# Designing an antibody Fv against a Thermodesulfobacteriota cytotoxin

Target cytotoxin sequence: MKHRFTRRFEKAYARLPEDVKGLFDKKLNQFLQNPWYPSFRTKRIRSTGNVWEARLTKKYRFTFEINQDVIIFRNIGSHDIIDGEKD

Starting Fv, with heavy (HC) and light (LC) chains each numbered sequentially: VH: EVQLVESGGGLVQPGGSLRLSCAASGFTLSSYAIHWVRQSPGKGLEWVARIDSNSGDTRYADSVKGRFTISADTSKNTAYLQMNSLRAEDTAIYYCSRSRILFPRILFYWGQGTLVTVSS VL: DIQMTQSPILLSASVGDRVTITCRASQDIDYYLAWYQQRTNGSPRLLIYSADNLQSGVPSRFSGSRSGTDFTLTISSLQPEDEADYYCQQAYDELLTFGAGTKVEIK

Structure prediction before any mutation:
């Protein structure tokens, strides 16, 4: 799928530990080919309409939305980024 | 640790050819974009070419189109710059560089450079 | 091509000084700008990307900012090891272009 990174996502990515950045980089192509691959545990965030979460590690998550076959990456970080999407 | 090591520079006559190598370690070449950037006293830093190892797409600066070819051999984890029809103005230190997937046009990692001198 | 105009060409300052280097893009490039340091006989090293993101391992005295098409690299307290050439680079277009560089010298 086509994709974009928001400035919010880029900022959050820049604050990640280097090993977590590296893991996201390695997983990105797999995610773009199939965002619903079981290990990502992709699910829609309730009360958001079209914002989804996916798992990178036990601790780290990222959020995205899909608009006309384009994945828009919104945020990445610890589990508390999910609460930031519900407003 | 990500490392890039350039080799293959040297003295060559105008009209000659030279192939530069960029040996990568600490990452798999097939997942990243590799760039060549050159530096000369007259022109400073000048971007030369990019290969996107994921898609195989290549891009070239106008100054080298038709003369230079960037390529990658994923089995050797090495990128190459084939330089043909060399001119005096191609004299420079040539660096290879790797981006990150999020930032394909930002040059996060640089090698030590290899000197190419084109002179009669 | 997108032209990147750096100023000053040469900057002389004392240890401890606040130093600013400016880079202007010939068109809007959003925040897609990087700053590099190159010490004598060294390779370029990334300092700042996306206008204001500090690269891992770069001292916190380095910072970047953007105002429209004007970008600034700031060294809050110049150290002896900061004597180097500094280059900006636009990352907006796939045909990458660099500024001409700024040489920072210690008085």
């Amino acid at each position: 799928m086509k994709h974009r990174f928001t400035r919010r996502f880029e900022k959050a990515y820049a604050r990640l530990p280097e090993d977590v950045k590296g893991l996201f980089d390695k997983k990105l192509n797999q995610f773009l080919q199939n965002p619903w691959y079981p290990s990502f545990r992709t699910k829609r965030i309730r009360s958001t309409g079209n914002v989804w979460e996916a798992r990178l590690t036990k601790k780290y998550r990222f959020t995205f939305e899909i608009n006309q076959d384009v994945i828009i990456f919104r945020n990445i970080g610890s589990h508390d980024i999910i609460d930031g999407e519900k407003d | 640790e990500v490392q890039l090591v350039e080799s293959g520079g040297g003295l060559v006559q105008p009209g000659g050819s030279l192939r530069l190598s960029c040996a990568a370690s600490g990452f798999t070449l097939s997942s990243y974009a590799i760039h060549w950037v050159r530096q000369s006293p007259g022109k400073g830093l000048e971007w030369v070419a990019r290969i996107d190892s994921n898609s195989g797409d290549t891009r070239y600066a106008d100054s080298v189109k038709g003369r230079f070819t960037i390529s990658a051999d994923t089995s050797k984890n090495t990128a190459y710059l084939q330089m043909n029809s060399l001119r005096a103005e191609d004299t420079a230190i040539y660096y290879c560089s790797r981006s990150r997937i999020l930032f394909p046009r930002i040059l996060f990692y640089w090698g030590q450079g290899t000197l190419v001198t084109v002179s009669s | 091509d997108i032209q990147m105009t750096q100023s000053p060409i040469l900057l002389s300052a004392s240890v401890g000084d606040r130093v600013t280097i400016t880079c202007r893009a010939s068109q809007d490039i959003d925040y897609y700008l990087a700053w590099y340091q190159q010490r004598t006989n060294g390779s370029p090293r990334l300092l700042i990307y996306s206008a204001d993101n500090l690269q891992s391992g770069v001292p916190s005295r380095f910072s970047g900012s953007r105002s429209g098409t004007d970008f600034t690299l700031t060294i809050s307290s110049l150290q002896p090891e900061d004597e180097a050439d500094y280059y900006c680079q636009q990352a907006y277009d796939e045909l990458l272009t660099f500024g001409a560089g700024t040489k920072v010298e210690i008085k």

All structures and outcomes here are computed by a structural model and, though plausible, have not been checked by experiment.

## The light-chain edge and the HC CDR3 loop

Q: Round 1 swaps LC Ser50 to Asn and LC Ser56 to His. Ser50 grazes target Arg7 and Glu10, while Ser56 lies against target Glu18 and hydrogen-bonds to it and Lys21. How does the pair fare?

A: It underperforms the starting design in silico and is dropped. Asn50 gains a hydrogen bond to target Glu10, but His56 only rests against Glu18. The polar links lost at LC 56 may outweigh the gain.

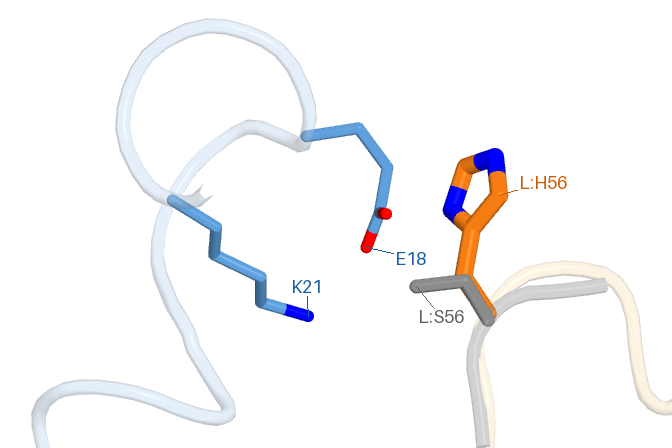
LC Ser56 to His near target Glu18 and Lys21, with the old side chain gray, the new one orange and target residues blue. In every panel, a dashed line is a polar contact in that particular model; only those that persist from model to model count as bonds in the text.

Q: Round 2 changes HC Leu29 to Ile and HC Phe103 to Asn. Leu29 has no lasting target contact, and Phe103 packs against target Glu10 and Tyr13. What follows?

A: In silico, this variant underperforms by a wide margin, so the start remains the running best. Ile29 stays off the target, Asn103 only brushes Glu10, and LC Ser56 loses its bond to target Lys21. A small amide probably cannot replace the ring's broad packing surface.

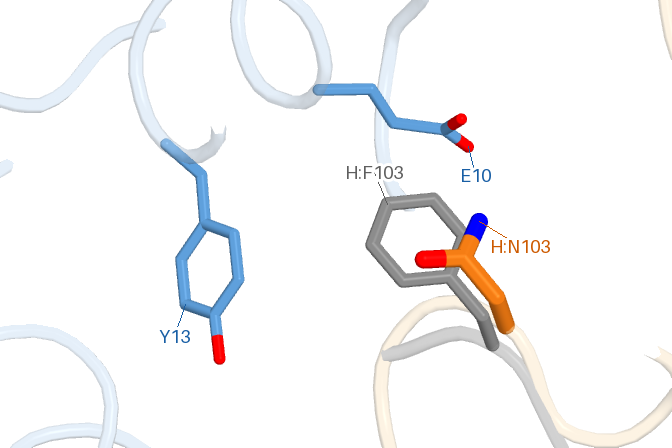
HC Phe103 to Asn beside target Glu10 and Tyr13.

Q: HC Arg100 forms salt bridges with target Glu18 and Asp25, hydrogen-bonds to Tyr13 and leans on Lys21. HC Phe103 covers target Glu10 and Tyr13. What happens when round 3 swaps Arg100 to Tyr and Phe103 to Arg?

A: The design badly underperforms in silico and is discarded. The model cannot place it reliably, so there are no new contacts to interpret. Removing a charged anchor and an aromatic contact together is a plausible cause.

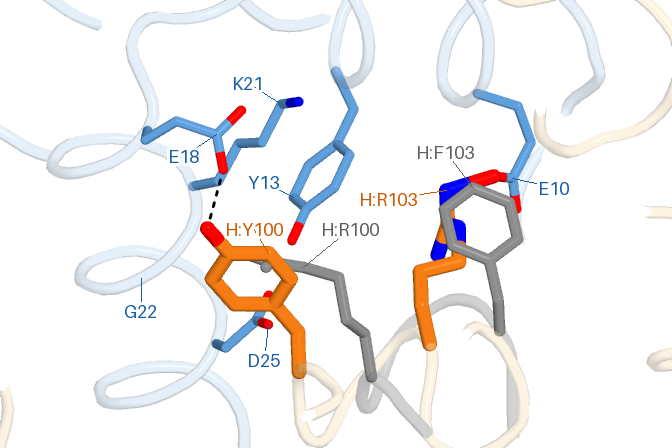
HC Arg100 to Tyr and HC Phe103 to Arg, with target Glu10, Tyr13, Glu18, Lys21 and Asp25.

Q: Round 4 swaps HC Leu102 to Val and LC Tyr31 to Asp. Leu102 sits among target Phe5, Phe9, Tyr13 and Phe24, and Tyr31 lies against target Arg7. What is the result?

A: The pair outperforms the start in silico and becomes the running best. Val102 keeps those aromatic neighbours and adds target Glu10, while Asp31 and LC Asp30 form salt bridges with Arg7. HC Ile101 reaches target Phe5, and HC Ser31 hydrogen-bonds to target Asn29. LC Asp52 loses its bridges to target Arg7 and Lys11, and LC Asn53 its bond to Lys11. A snugger hydrophobic fit or the new charge pairing could be responsible.

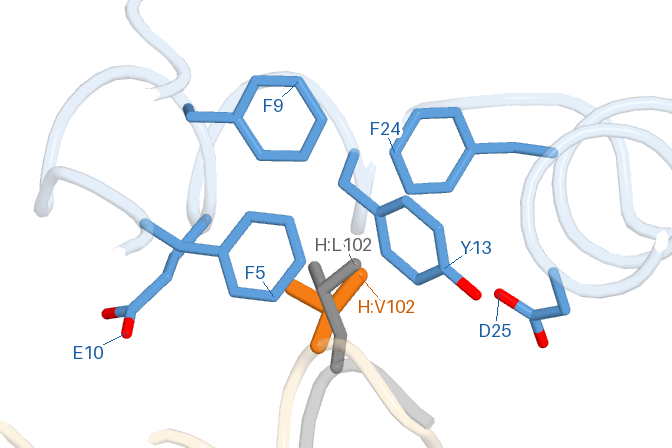
HC Leu102 to Val among target Phe5, Phe9, Glu10, Tyr13 and Phe24.

## Light-chain aromatics and their neighbours

Q: LC Tyr49, a framework residue, rests on target Ala14 and in the running best hydrogen-bonds to target Lys21. How does round 5's swap of Tyr49 to Phe compare?

A: It outperforms the running best in silico and is carried forward. Phe49 keeps the Ala14 contact without the hydroxyl or its bond. The contacts do not explain the gain, though a plain ring may suit alanine's nonpolar surface.

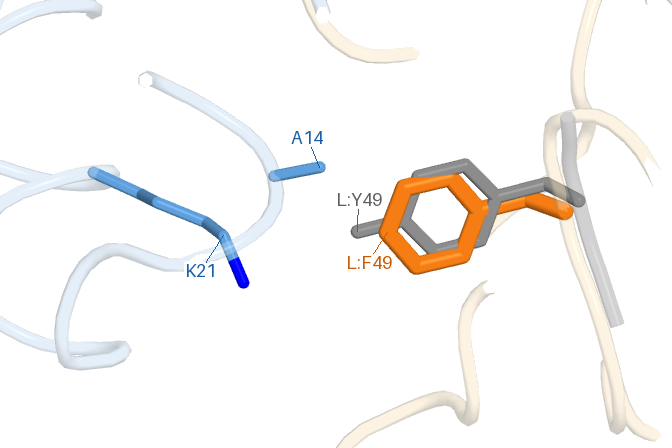
LC Tyr49 to Phe near target Ala14 and Lys21.

Q: LC Tyr32 both packs against and hydrogen-bonds to target Arg7 and Glu10. What comes of swapping Tyr32 to Trp in round 6?

A: This single swap underperforms severely in silico and is not kept. Trp32 loses Arg7 and scarcely reaches Glu10. Tyrosine seems to offer a ring of suitable size with a well-placed hydroxyl, which the larger indole cannot mimic.

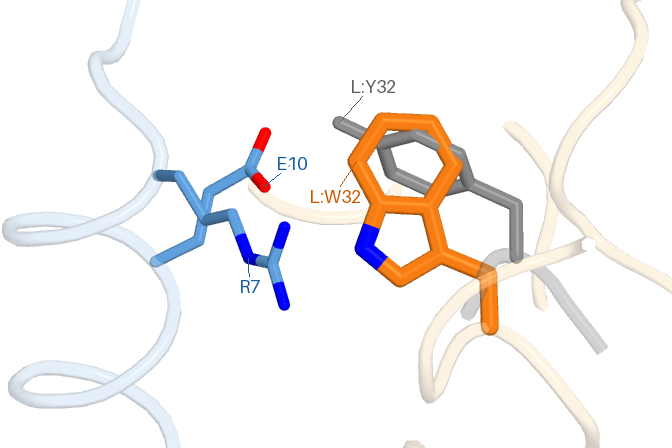
LC Tyr32 to Trp beside target Arg7 and Glu10.

Q: Round 7 swaps HC Phe103 to Ile and LC Asp30 to Glu. The old residues cover target Glu10 and Tyr13 and pair with target Arg7, respectively. How does this go?

A: The running best stands, as the variant greatly underperforms in silico. Ile103 touches target Tyr13 and Ala14, and Glu30 pairs with target Lys11 instead. LC Asp31 loses its Arg7 bridge, while HC Arg105 pairs with target Glu10 but comes close to the like-charged Arg7. Either swap may have unsettled this charged patch.

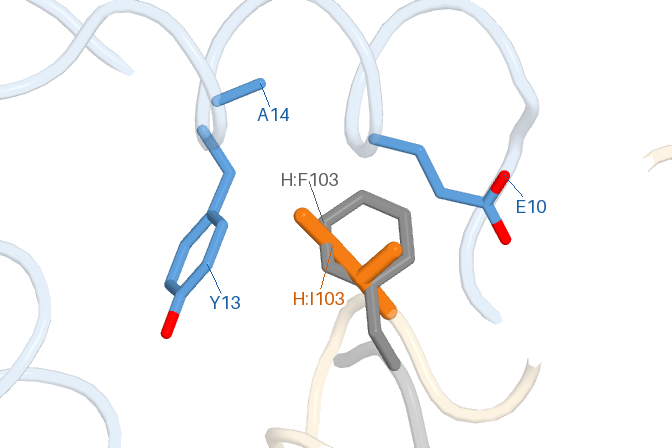
HC Phe103 to Ile with target Glu10, Tyr13 and Ala14.

## HC CDR3 and the surrounding loops

Q: Round 8 changes HC Arg100 to Asn and HC Val102 to Leu. Arg100 engages target Tyr13, Glu18, Lys21 and Asp25, and Val102 sits against Glu10 and the target's aromatic cluster. What happens?

A: The pair underperforms heavily in silico and is set aside. Asn100 only skims Tyr13 and Asp25, Leu102 misses Phe24, and LC Tyr32 loses its hold on target Glu10. Leucine was accommodated in the starting design, so the missing salt bridges are the likelier cause.

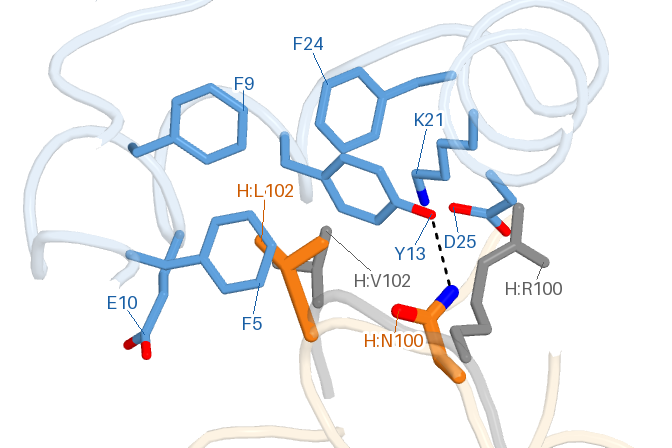
HC Val102 to Leu and HC Arg100 to Asn, with target Phe5, Phe9, Glu10, Tyr13, Lys21, Phe24 and Asp25.

Q: HC Tyr32 lies against target Asp25, and HC Val102 nestles among the target's aromatic rings. What if round 9 swaps Tyr32 to His and Val102 to Tyr?

A: In silico the result underperforms by far, leaving the running best unchanged. No trustworthy binding arrangement emerges. Tyrosine may be too bulky for the space valine fills, though the histidine could also contribute.

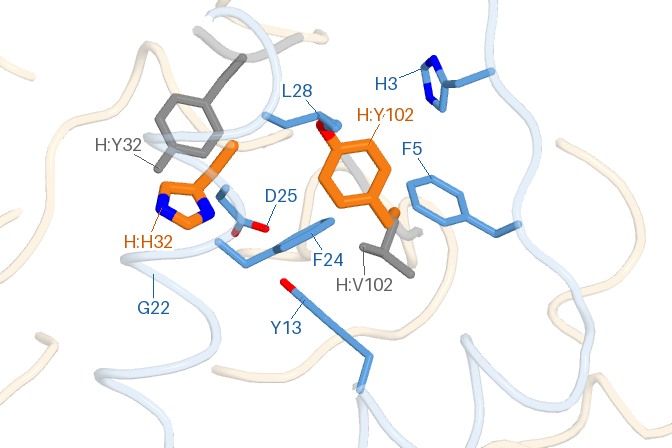
HC Val102 to Tyr and HC Tyr32 to His, with target Phe5, Tyr13, Phe24, Asp25 and Leu28.

Q: Round 10 swaps HC Tyr109 to Ile and LC Tyr32 to Asp. Tyr109 hydrogen-bonds to target Glu18, and Tyr32 holds target Arg7 and Glu10. How do the swaps do?

A: They underperform in silico, and neither is retained. Ile109 makes no consistent target contact. Asp32 forms a salt bridge with Arg7, but LC Asp31 loses its own. The bridge has in effect just moved, which probably cannot repay the lost tyrosine contacts.

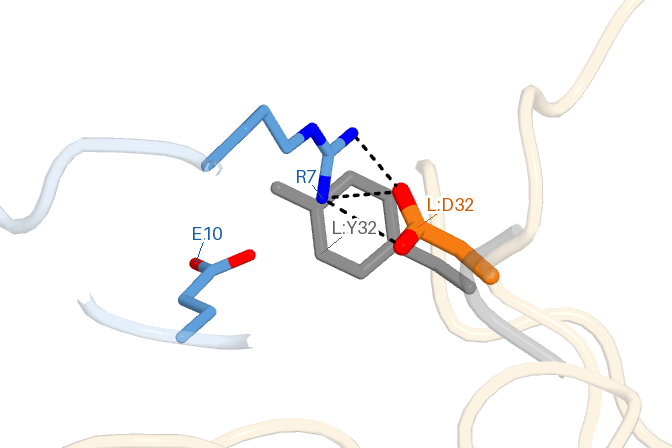
LC Tyr32 to Asp beside target Arg7 and Glu10.

Q: LC Asn53 just grazes target Ala14, and LC Ser56 now simply rests on target Glu18. What does round 11 bring by swapping Asn53 to Ile and Ser56 to Asp?

A: It brings a design that underperforms in silico and is dropped. Ile53 packs against Ala14, and HC Asn54 bonds to target Asn29. Asp56 pairs with target Lys21 but sits near the negative Glu18, and LC Tyr32 stops packing on target Glu10. Repulsion may offset the new salt bridge.

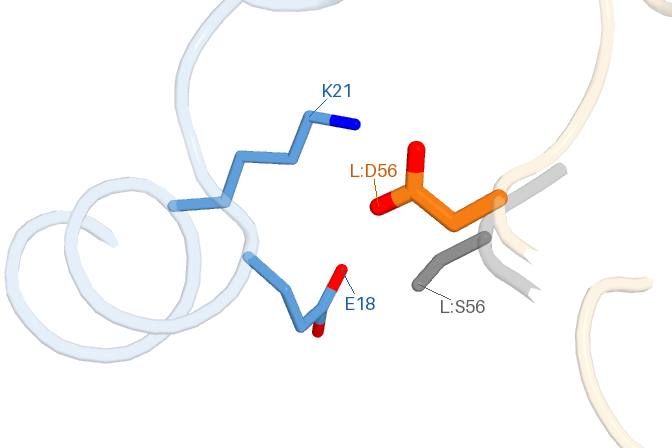
LC Ser56 to Asp near target Glu18 and Lys21.

## The target surface from Arg7 to Asp25

Q: Round 12 swaps HC Phe103 to Arg and LC Tyr32 to Phe. Both old rings touch target Glu10, with Phe103 also on target Tyr13 and Tyr32 on target Arg7. What is the outcome?

A: The variant sharply underperforms in silico, so the running best holds. Arg103 forms a salt bridge with Glu10 but leaves Tyr13 and approaches the positive Arg7. Phe32 lies against target Glu10 and Lys11 without hydrogen bonds. HC Arg100 loses its bond to Tyr13, and HC Ile101 slips off target Phe5 and Leu28, suggesting that the loop is displaced.

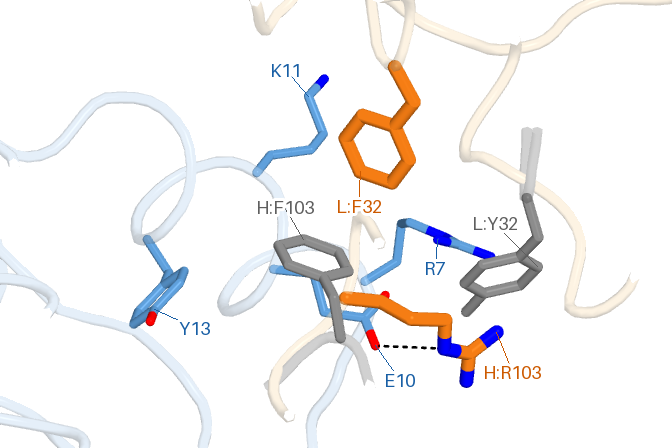
HC Phe103 to Arg and LC Tyr32 to Phe, with target Arg7, Glu10, Lys11 and Tyr13.

Q: HC Ile101 contacts target Phe5, Asp25 and Leu28, while LC Tyr32 bonds to target Arg7 and Glu10. How does round 13 fare with Ile101 to Val and Tyr32 to Phe?

A: Underperforming in silico, it is not carried forward. Val101 trades target Phe5 for Phe24, and Phe32 keeps only its packing against Arg7. The missing hydroxyl is a likely cost, although the valine's share is unknown.

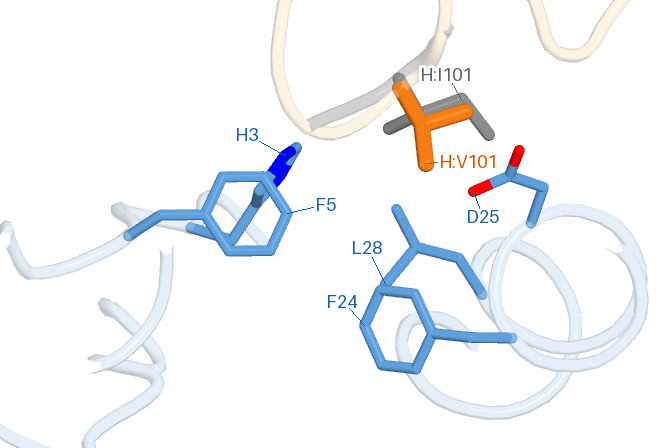
HC Ile101 to Val with target Phe5, Phe24, Asp25 and Leu28.

Q: Round 14 swaps only HC Phe103 to Tyr, adding a hydroxyl to the ring that covers target Glu10 and Tyr13. What does that do?

A: The design underperforms steeply in silico, and Phe103 stays. Tyr103 keeps both contacts and adds a hydrogen bond to the backbone of Glu10, so the contacts do not account for the drop. Perhaps the site has little room for a hydroxyl, or stripping its water is costly.

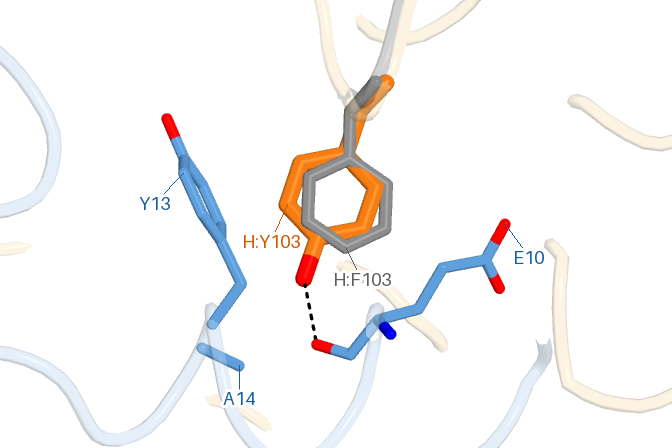
HC Phe103 to Tyr with target Glu10, Tyr13 and Ala14.

Q: Round 15 swaps HC Asn54 to Gly and HC Phe103 to Gln. Asn54 lightly touches target Asn29, and Phe103 lies on target Glu10 and Tyr13. How does it compare?

A: It underperforms the running best by a long way in silico and is discarded. Gly54 has no stable contact, and Gln103 keeps only Tyr13. LC Asp30 and Asp31 lose their bridges to target Arg7, which HC Arg105 now approaches. The similar shift in round 7 suggests that Phe103 helps keep neighbouring loops in position.

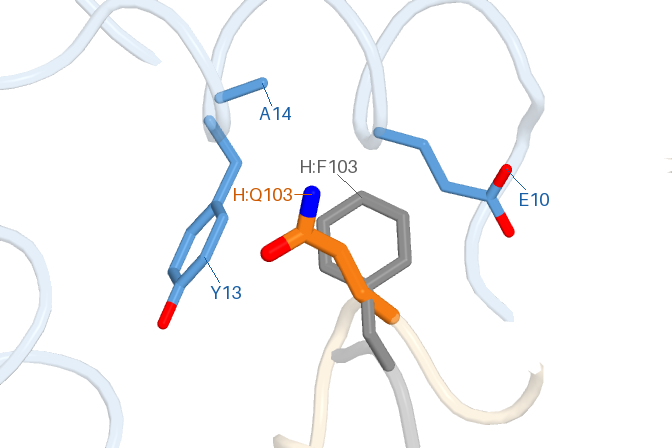
HC Phe103 to Gln with target Glu10, Tyr13 and Ala14.

Q: Round 16 swaps HC Ile101 to Ser and LC Asp31 to Trp. Ile101 touches target Phe5, Asp25 and Leu28, and Asp31 pairs with target Arg7. What results?

A: Together they outperform the running best in silico, and both are kept. Ser101 hydrogen-bonds to Asp25 through its side chain and backbone, and HC Tyr32 bonds to Asp25 too. Trp31 packs against Arg7, whose salt bridge passes from LC Asp30 to LC Asp52. Hydroxyls suit a carboxylate and an indole suits arginine's flat cation, so either swap may be helping.

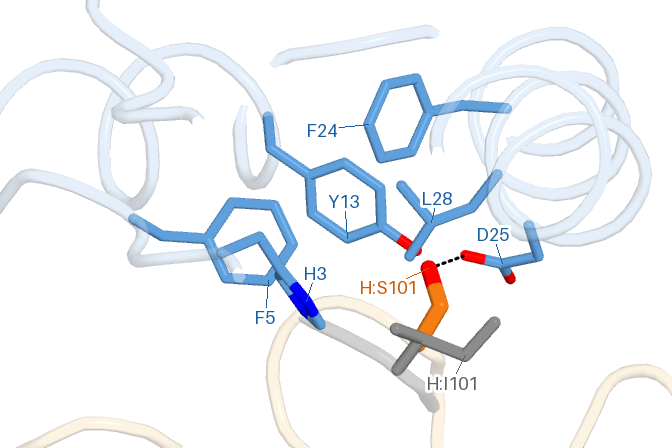
HC Ile101 to Ser with target Phe5, Tyr13, Phe24, Asp25 and Leu28.

## The whole interface

The round 16 design is the overall best. It far outperforms the start in silico, with a confidently predicted interface, and carries HC Ile101 to Ser, HC Leu102 to Val, LC Tyr31 to Trp and LC Tyr49 to Phe.

Final sequence: VH: EVQLVESGGGLVQPGGSLRLSCAASGFTLSSYAIHWVRQSPGKGLEWVARIDSNSGDTRYADSVKGRFTISADTSKNTAYLQMNSLRAEDTAIYYCSRSRSVFPRILFYWGQGTLVTVSS VL: DIQMTQSPILLSASVGDRVTITCRASQDIDWYLAWYQQRTNGSPRLLIFSADNLQSGVPSRFSGSRSGTDFTLTISSLQPEDEADYYCQQAYDELLTFGAGTKVEIK

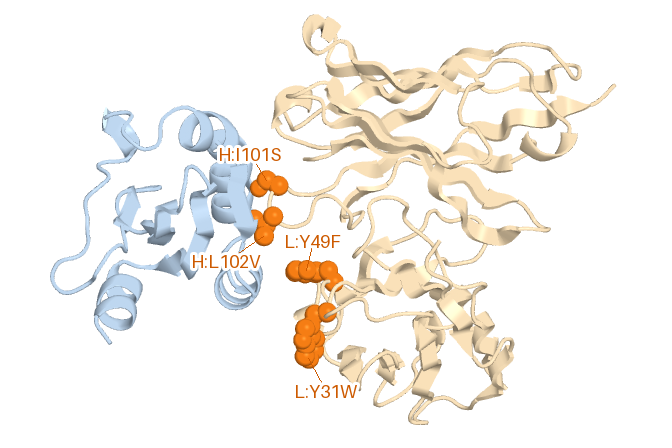
The final complex, with the target pale blue, the binder pale orange and side chains that differ from the start as orange spheres.

The predictions favor an interface centred on HC CDR3. They keep Arg at HC 100 to span target Glu18 and Asp25, and accept a small hydrogen-bond donor at HC 101 beside Asp25. A compact hydrophobic side chain at HC 102 suits target Phe5, Phe9, Tyr13 and Phe24. HC 103 appears to need Phe against target Glu10 and Tyr13, since every design replacing it fares far worse.

On the light chain, the predictions favor Tyr at LC 32 bonding to target Glu10, and Phe at LC 49 over target Ala14. Target Arg7 is served by an aromatic at LC 31 with an acidic partner at LC 52. Many of these preferences come from paired swaps and remain tentative.

The model argues against extra bulk at HC 102 or LC 32, a hydroxyl on the ring at HC 103 or LC 49, and new salt bridges that bring like charges near target Arg7 or Glu18.